# Designing a minibinder against a histone-fold domain protein

The target is a transcription factor CBF/NF-Y/archaeal histone domain-containing protein from an Omnitrophica bacterium. The sequence used here may be a single domain of it.

Target sequence: MSGINWDDKAKDIFDKVISNLPQFHRTIAEKLVKESAENLARDRNSSIVQEKDLVAAFFKEVPPAFKEMMRRLFNKLGIEYEE

Starting binder, 94 residues: MKEYVDNLGKKLPRLMDEANKHPDPKSLPEQEKLIYKAYLYLKKMSRYVELIESGKVGEKEKRKMEREIRKYARKFEKTLRKADKILDKVIANQ

Computed backbone of the complex, before any changes:
Amino acid sequence: MSGINWDDKAKDIFDKVISNLPQFHRTIAEKLVKESAENLARDRNSSIVQEKDLVAAFFKEVPPAFKEMMRRLFNKLGIEYEE
Amino acid sequence: MKEYVDNLGKKLPRLMDEANKHPDPKSLPEQEKLIYKAYLYLKKMSRYVELIESGKVGEKEKRKMEREIRKYARKFEKTLRKADKILDKVIANQ
Repeated sequence: MSGINWDDKAKDIFDKVISNLPQFHRTIAEKLVKESAENLARDRNSSIVQEKDLVAAFFKEVPPAFKEMMRRLFNKLGIEYEE
Repeated sequence: MKEYVDNLGKKLPRLMDEANKHPDPKSLPEQEKLIYKAYLYLKKMSRYVELIESGKVGEKEKRKMEREIRKYARKFEKTLRKADKILDKVIANQ
């Protein structure tokens, strides 16, 4: 049985984003974005989720209707991303 | 098709914003289930739109993807109607 660990910075960023989301948005982020970030790390043969996996997961999992809110939140929290 | 999916998709964040204004612990588990389900349908539709917009798919495959989009659009709207009914009851009971 293997788990995947999170880099401290990646975990702090994810927690920070979650704490700044309204209730129903938090549920989606915890179920989809977390899983997607872990899968992206596994796809690059890593046992550790890094910040780049998390940011990529957000852009992958968020439909257009939600992307502007996501960008504003990232900017507010000082999270760097490439579109 | 992109405009259709984008306009349809706006219904979900609008519902979520309204639901967040009227918290109800009794309804929360079912509301979360329906919102999550609708989100997954929207995500599937958005992925098909991205592929169509990429210009890398042939005309036959594009038509297949458009049929899939319409299928998921029906499921999305049905799921939203269920969530709206719950929200309406919550608001009426406040």

The site on the target is mostly helical and has two parts. One runs from Pro22 to Leu32 and presents Phe24, Ile28 and Leu32 among the polar Gln23, His25, Thr27 and Lys31. The other places acidic Glu61 beside a nonpolar stretch of Pro63, Pro64, Ala65 and Phe66.

The binder covers this site with two helices. Helix 1 contributes Leu12, Pro13, Met16, Ala19 and Asn20, while the contacts of helix 2 run from Leu28 to Arg47. Every substitution is in the binder, and each trial is built on and compared with the current lead, the best design so far. All structures and outcomes are computed, and none has been measured.

## Trial 1: Tyr39→Asp

Tyr39→Asp in helix 2 is computed to be strongly unfavorable. The tyrosine lies against target Ile28, Leu32, Pro63 and Phe66 and hydrogen-bonds to the Glu61 backbone. With aspartate, the binder cannot be placed reliably, probably because a short, charged side chain leaves this nonpolar surface uncovered and is costly to bury.

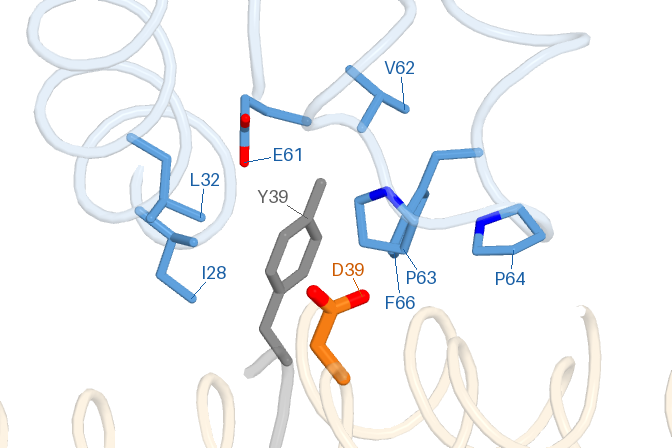
Tyr39→Asp near target Ile28, Leu32, Glu61, Pro63 and Phe66, with the old side chain gray, the new one orange and target residues blue. Here and below, any dashes link polar atoms that lie close in one sampled model; the text follows the consensus of the predictions, so the two can differ.

## Trial 2: Leu12→Met, Tyr36→Asp and Arg47→Phe

With Leu12→Met, Tyr36→Asp and Arg47→Phe, predicted binding is greatly reduced. In the current lead, Leu12 touches target Phe66, Tyr36 covers target Lys31 and Leu32, and Arg47 forms a salt bridge with target Glu61. The variant yields no dependable complex. Losing either the ring or the charge pair could matter, but the effects cannot be separated.

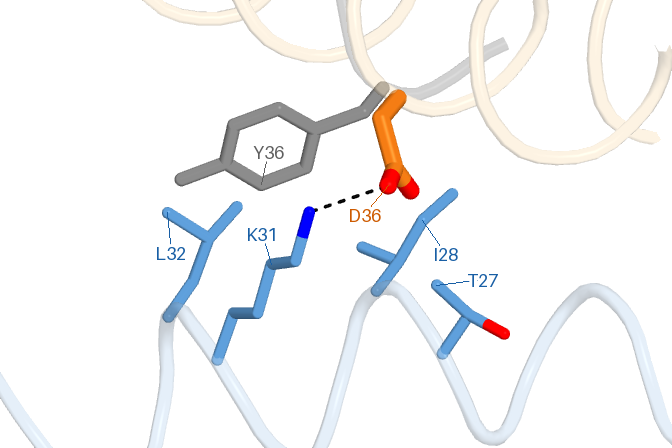
Tyr36→Asp beside target Thr27, Ile28, Lys31 and Leu32.

## Trial 3: Asp6→Trp and Tyr36→Phe

The predicted effect of Asp6→Trp with Tyr36→Phe is positive, and this design becomes the current lead. In helix 1, Asp6 only grazes target Pro64, whereas tryptophan rests against it. Phe36 keeps the tyrosine's contacts with target Lys31 and Leu32. Aromatic rings pair well with proline, and the hydroxyl at position 36 seems dispensable, though either substitution could supply the gain.

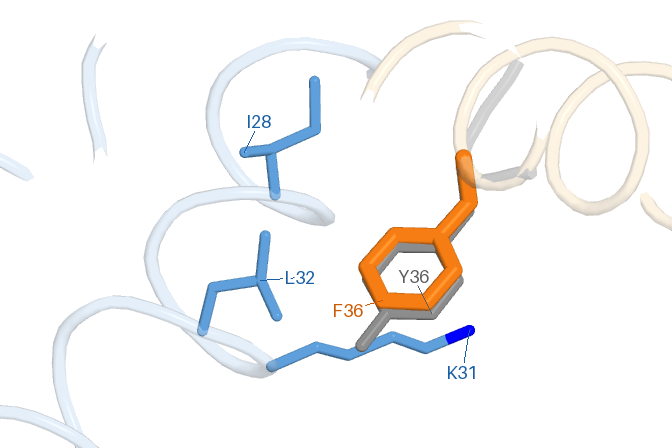
Tyr36→Phe beside target Ile28, Lys31 and Leu32.

## Trial 4: Lys43→Arg

Lys43→Arg in helix 2 reduces predicted binding, so lysine stays. Both residues form a salt bridge with target Glu61, but here only lysine also lies closely against it. Charge alone is apparently insufficient, and arginine's broad, flat end may fit less well.

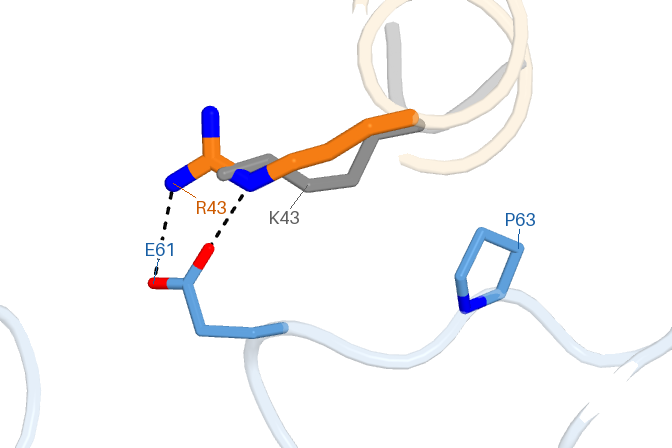
Lys43→Arg with target Glu61 and Pro63.

## Trial 5: Met16→Thr and Leu28→Gln

Together, Met16→Thr and Leu28→Gln have a large negative predicted effect. Met16 reaches target Phe24, His25, Ile28 and Phe66, linking both parts of the site, while Leu28 meets target Gln23 and Phe24. No trustworthy arrangement emerges for the variant. Both substitutions add polarity around the target's Phe24, which plausibly weakens its nonpolar enclosure.

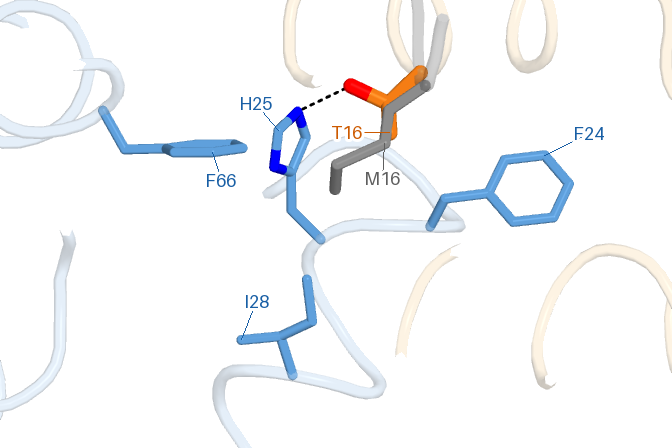
Met16→Thr among target Phe24, His25, Ile28 and Phe66.

## Trial 6: Leu42→Phe

Predicted binding is sharply reduced by Leu42→Phe. The leucine, in helix 2, sits against target Pro63, and with phenylalanine the binding geometry becomes uncertain. Since both side chains are hydrophobic, the likely problem is shape: a rigid ring may need more room than this position offers.

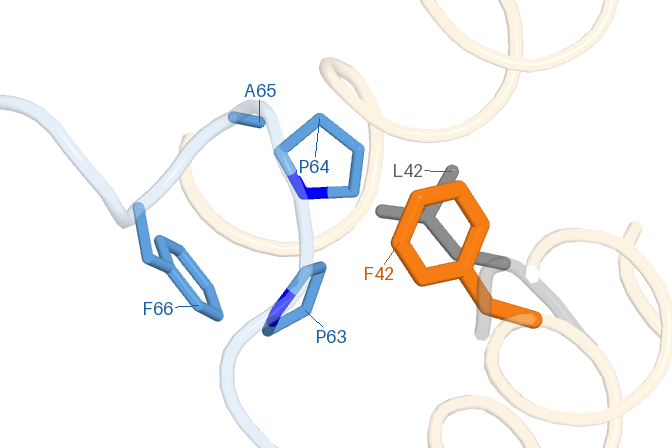
Leu42→Phe near target Pro63, Pro64, Ala65 and Phe66.

## Trial 7: Gly9→Phe and Lys43→His

The pair Gly9→Phe and Lys43→His is computed to be highly unfavorable. Gly9 in helix 1 just brushes target Ala65, and Lys43 pairs with target Glu61. The new contacts cannot be assigned with confidence. A ring may crowd the space beside glycine, and the shorter, mostly neutral histidine may fail to maintain the salt bridge.

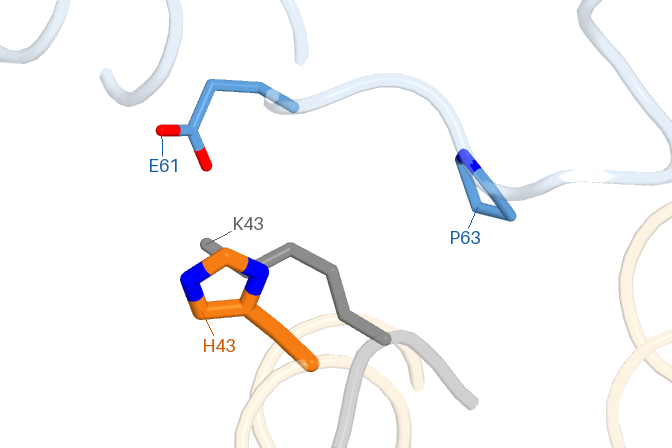
Lys43→His with target Glu61 and Pro63.

## Trial 8: Ile35→Val

Ile35→Val in helix 2 has a negative predicted effect and is not kept. Both side chains touch target Phe24, so the contacts alone do not explain the result. Valine is one carbon smaller and may cover the ring less completely.

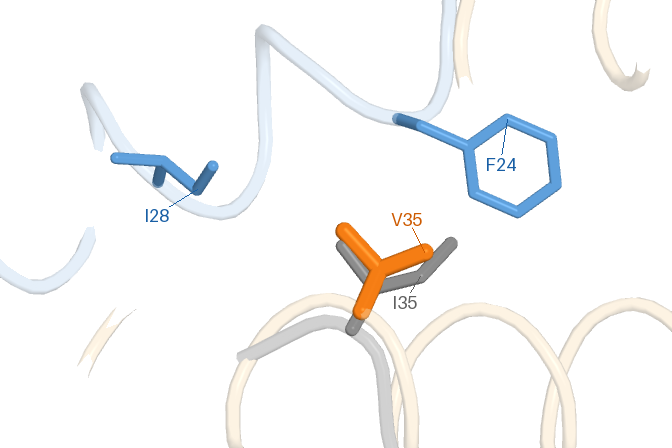
Ile35→Val beside target Phe24 and Ile28.

## Trial 9: Met16→Ile, Tyr39→Ile and Ser46→Phe

Combining Met16→Ile, Tyr39→Ile and Ser46→Phe greatly reduces predicted binding. Met16 and Tyr39 both reach target Ile28 and Phe66, while Ser46 in helix 2 scarcely meets target Pro63 and Pro64. The variant has no well-defined position on the target. Isoleucine branches near the backbone and may lack the necessary reach, although added bulk at position 46 could also contribute.

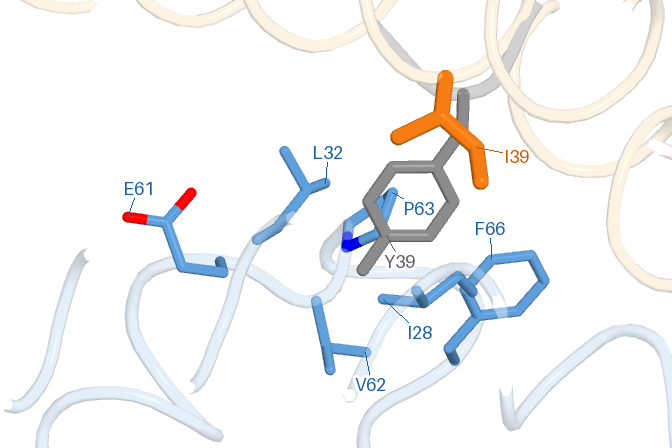
Tyr39→Ile among target Ile28, Leu32, Glu61, Pro63 and Phe66.

## Trial 10: Ile35→Trp and Ser46→Val

Predicted binding is essentially unchanged by Ile35→Trp with Ser46→Val, and neither is carried forward. Tryptophan preserves the contact with target Phe24, and valine settles against target Pro64, which serine hardly reaches. Position 35 seems to accept a larger residue more readily than a smaller one, unless the two substitutions offset each other.

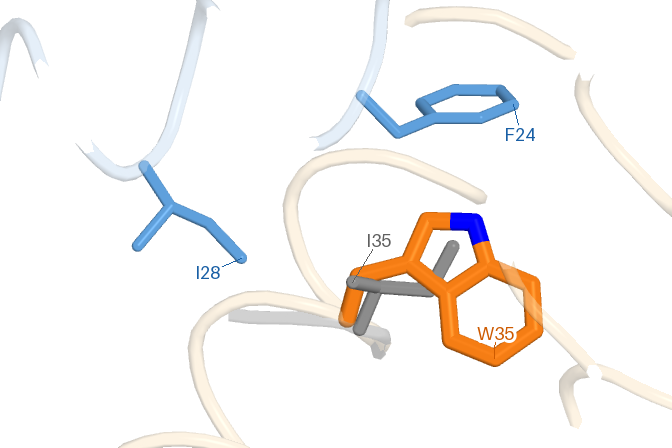
Ile35→Trp beside target Phe24 and Ile28.

## Trial 11: Tyr39→Phe

Tyr39→Phe is computed to be favorable and joins the current lead. The ring still contacts target Ile28, Leu32, Pro63 and Phe66, but the hydrogen bond to the Glu61 backbone disappears. Elsewhere, binder Asn20 gains a hydrogen bond to target His25.

Set beside the aspartate variant, this suggests that the ring is what matters at position 39. A buried hydroxyl must shed its water, and its hydrogen bond may not repay that cost.

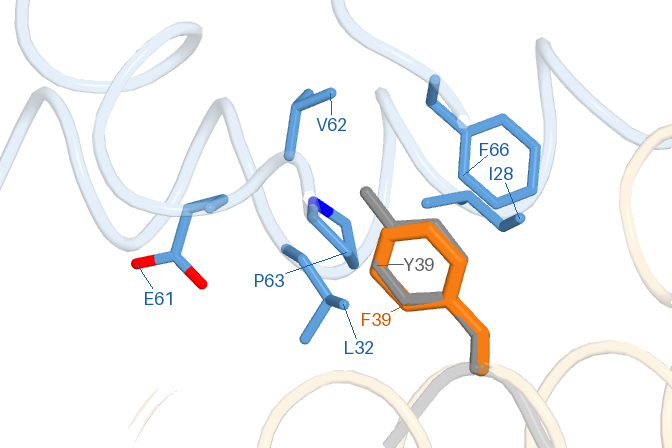
Tyr39→Phe among target Ile28, Leu32, Glu61, Pro63 and Phe66.

## Trial 12: Trp6→Tyr, Ala19→Tyr and Gln31→Leu

For Trp6→Tyr, Ala19→Tyr and Gln31→Leu, the predicted effect is negative. Position 6 still meets target Pro64 and Ala65, and positions 19 and 31 still meet target Phe24. However, binder Pro13, Met16 and Asn20 lose contact with target Ala65, Ile28 and Pro22, respectively. Helix 1 may shift, perhaps to accommodate the larger residue at position 19.

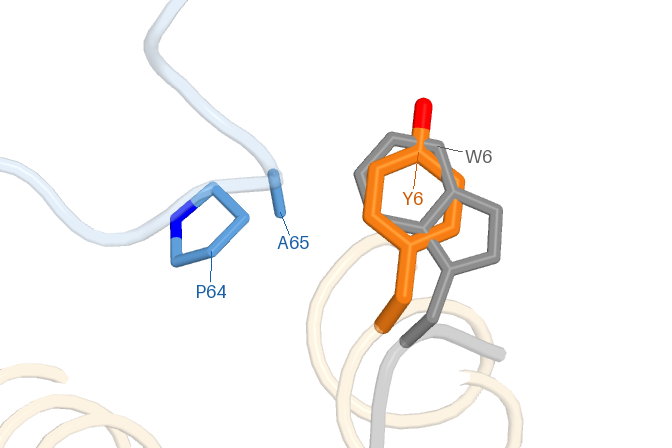
Trp6→Tyr with target Pro64 and Ala65.

## Trial 13: Met16→Ile

On its own, Met16→Ile is computed to be strongly unfavorable. Isoleucine retains target His25 and Phe66 but loses Phe24 and Ile28. Hydrogen bonds also vanish from binder Asn20 to the target's Phe24 backbone and His25, and from binder Glu32 to target Thr27. Methionine's long, flexible chain probably reaches across the site in a way that a branched residue cannot.

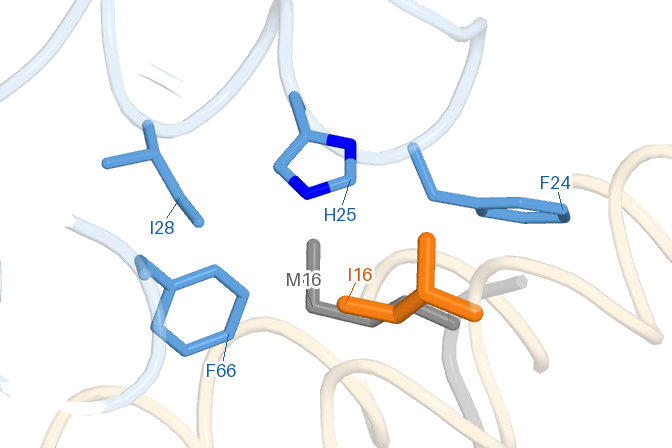
Met16→Ile among target Phe24, His25, Ile28 and Phe66.

## Trial 14: Pro13→Leu and Asn20→Phe

Pro13→Leu with Asn20→Phe leaves predicted binding about the same, so the current lead stands. Leucine keeps proline's contacts with target Ala65 and Phe66. Phe20 still touches target Pro22 but gives up hydrogen bonds to His25 and the backbone of Gln23 and Phe24. Binder Lys10 and Leu42 gain target Ala65 and Phe66, respectively, while Met16 loses target Ile28. These gains and losses may roughly cancel.

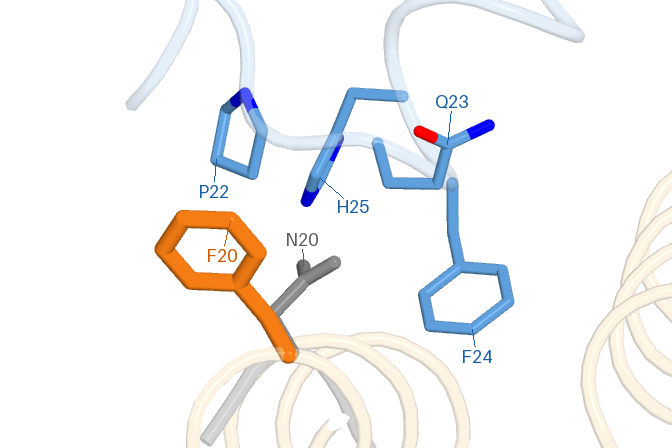
Asn20→Phe near target Pro22, Gln23, Phe24 and His25.

## Trial 15: Leu12→Phe, Asp17→Thr and Gln31→Met

The predicted effect of Leu12→Phe, Asp17→Thr and Gln31→Met is strongly negative. Beforehand, Leu12 contacts target Phe66, Asp17 in helix 1 skims target His25, and Gln31 lies against target Phe24. Afterward, the complex is too uncertain to interpret. Crowding between the new ring and the target's Phe66 is one possibility, but no substitution is isolated.

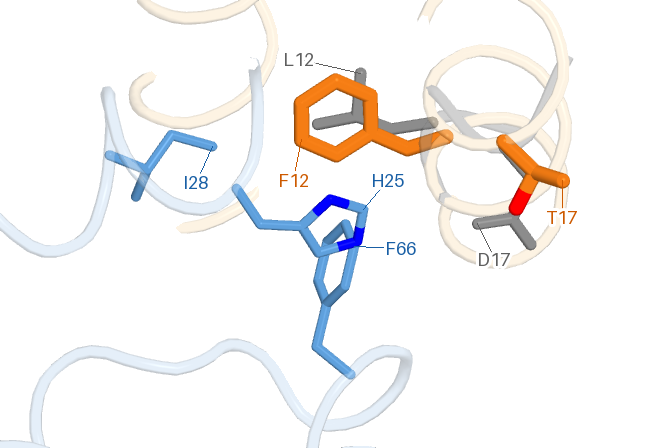
Leu12→Phe and Asp17→Thr near target His25, Ile28 and Phe66.

## Trial 16: Trp6→Phe, Pro13→Leu and Glu32→Asp

Predicted binding is improved by Trp6→Phe, Pro13→Leu and Glu32→Asp, and all three enter the current lead. Phe6 keeps target Pro64 and Ala65, while Leu13 touches target Phe66 but no longer Ala65. In helix 2, Asp32 loses glutamate's hydrogen bond to target Gln23, stays against Phe24, and now nestles against Thr27 while still hydrogen-bonding to it.

Elsewhere, binder Asn20 trades its hydrogen bonds to target Phe24 and His25 for close contact with Phe24. Leu42 gains target Phe66, and Met16 loses target Ile28. Leucine generally suits a helix better than proline, and the shorter acid may fit more snugly, but the credit cannot be divided.

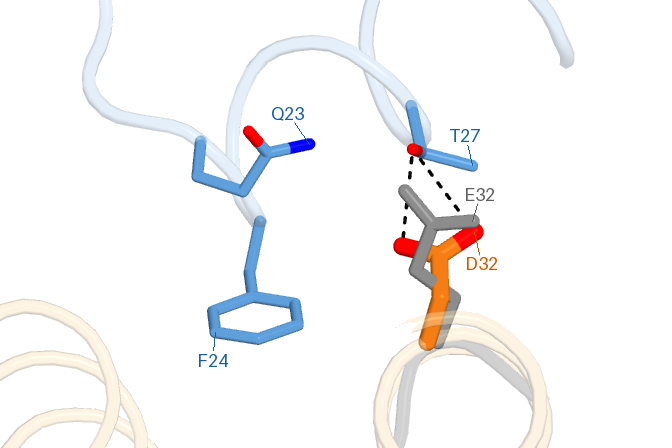
Glu32→Asp beside target Gln23, Phe24 and Thr27.

## Trial 17: Leu13→Thr and Lys43→Phe

Leu13→Thr with Lys43→Phe is computed to be very unfavorable, and neither is kept. Leu13 contacts target Phe66 and Lys43 forms the salt bridge to target Glu61, whereas the variant cannot be reliably positioned. Phenylalanine cannot supply a charge partner, and threonine offers less nonpolar surface, so both may contribute.

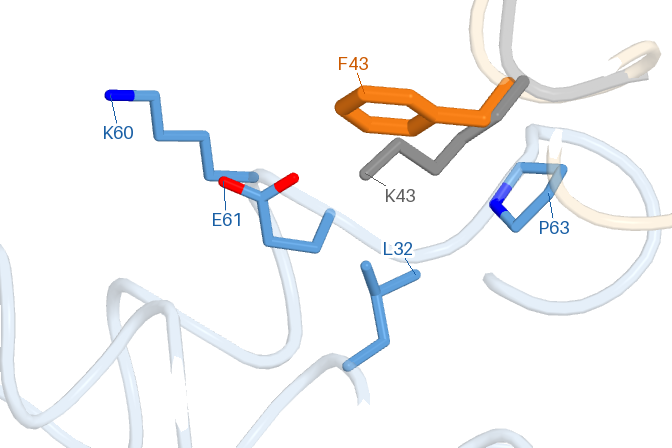
Lys43→Phe near target Leu32, Lys60, Glu61 and Pro63.

## The resulting design

The best design comes from trial 16, and its predicted binding is greatly improved over the start. Its net substitutions are Asp6→Phe, Pro13→Leu, Glu32→Asp, Tyr36→Phe and Tyr39→Phe, and its interface is modelled with confidence.

Final sequence: MKEYVFNLGKKLLRLMDEANKHPDPKSLPEQDKLIFKAFLYLKKMSRYVELIESGKVGEKEKRKMEREIRKYARKFEKTLRKADKILDKVIANQ

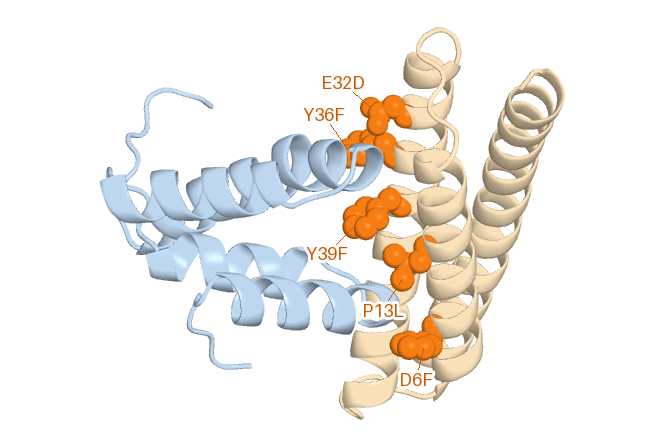
The whole final complex, with the target pale blue, the binder pale orange and side chains that differ from the start as orange spheres.

## What this target wants from a binder

The predictions favor a hydrophobic face that joins both parts of the site. The clearest preferences are flexible methionine at binder position 16, reaching target Phe24, His25 and Phe66, and phenylalanine at 39, covering target Ile28, Leu32, Pro63 and Phe66.

Around them, the favored design sets leucines 12, 13 and 42 against target Phe66, and Ile35 against target Phe24. Phenylalanine at 6 covers target Pro64 and Ala65, and another at 36 covers target Ile28, Lys31 and Leu32. The polar anchors are Lys43, paired with target Glu61, and Asp32, hydrogen-bonded to target Thr27. Support for positions 6, 12, 13, 32 and 36 comes only from combined substitutions.

The predictions disfavor aspartate at 39, isoleucine at 16, a ring as large as phenylalanine at 42 and shortening to valine at 35, and every design that replaces Lys43 fares worse. Even conservative substitutions can reduce predicted binding here, so each side chain needs to match its position in length and shape as well as polarity.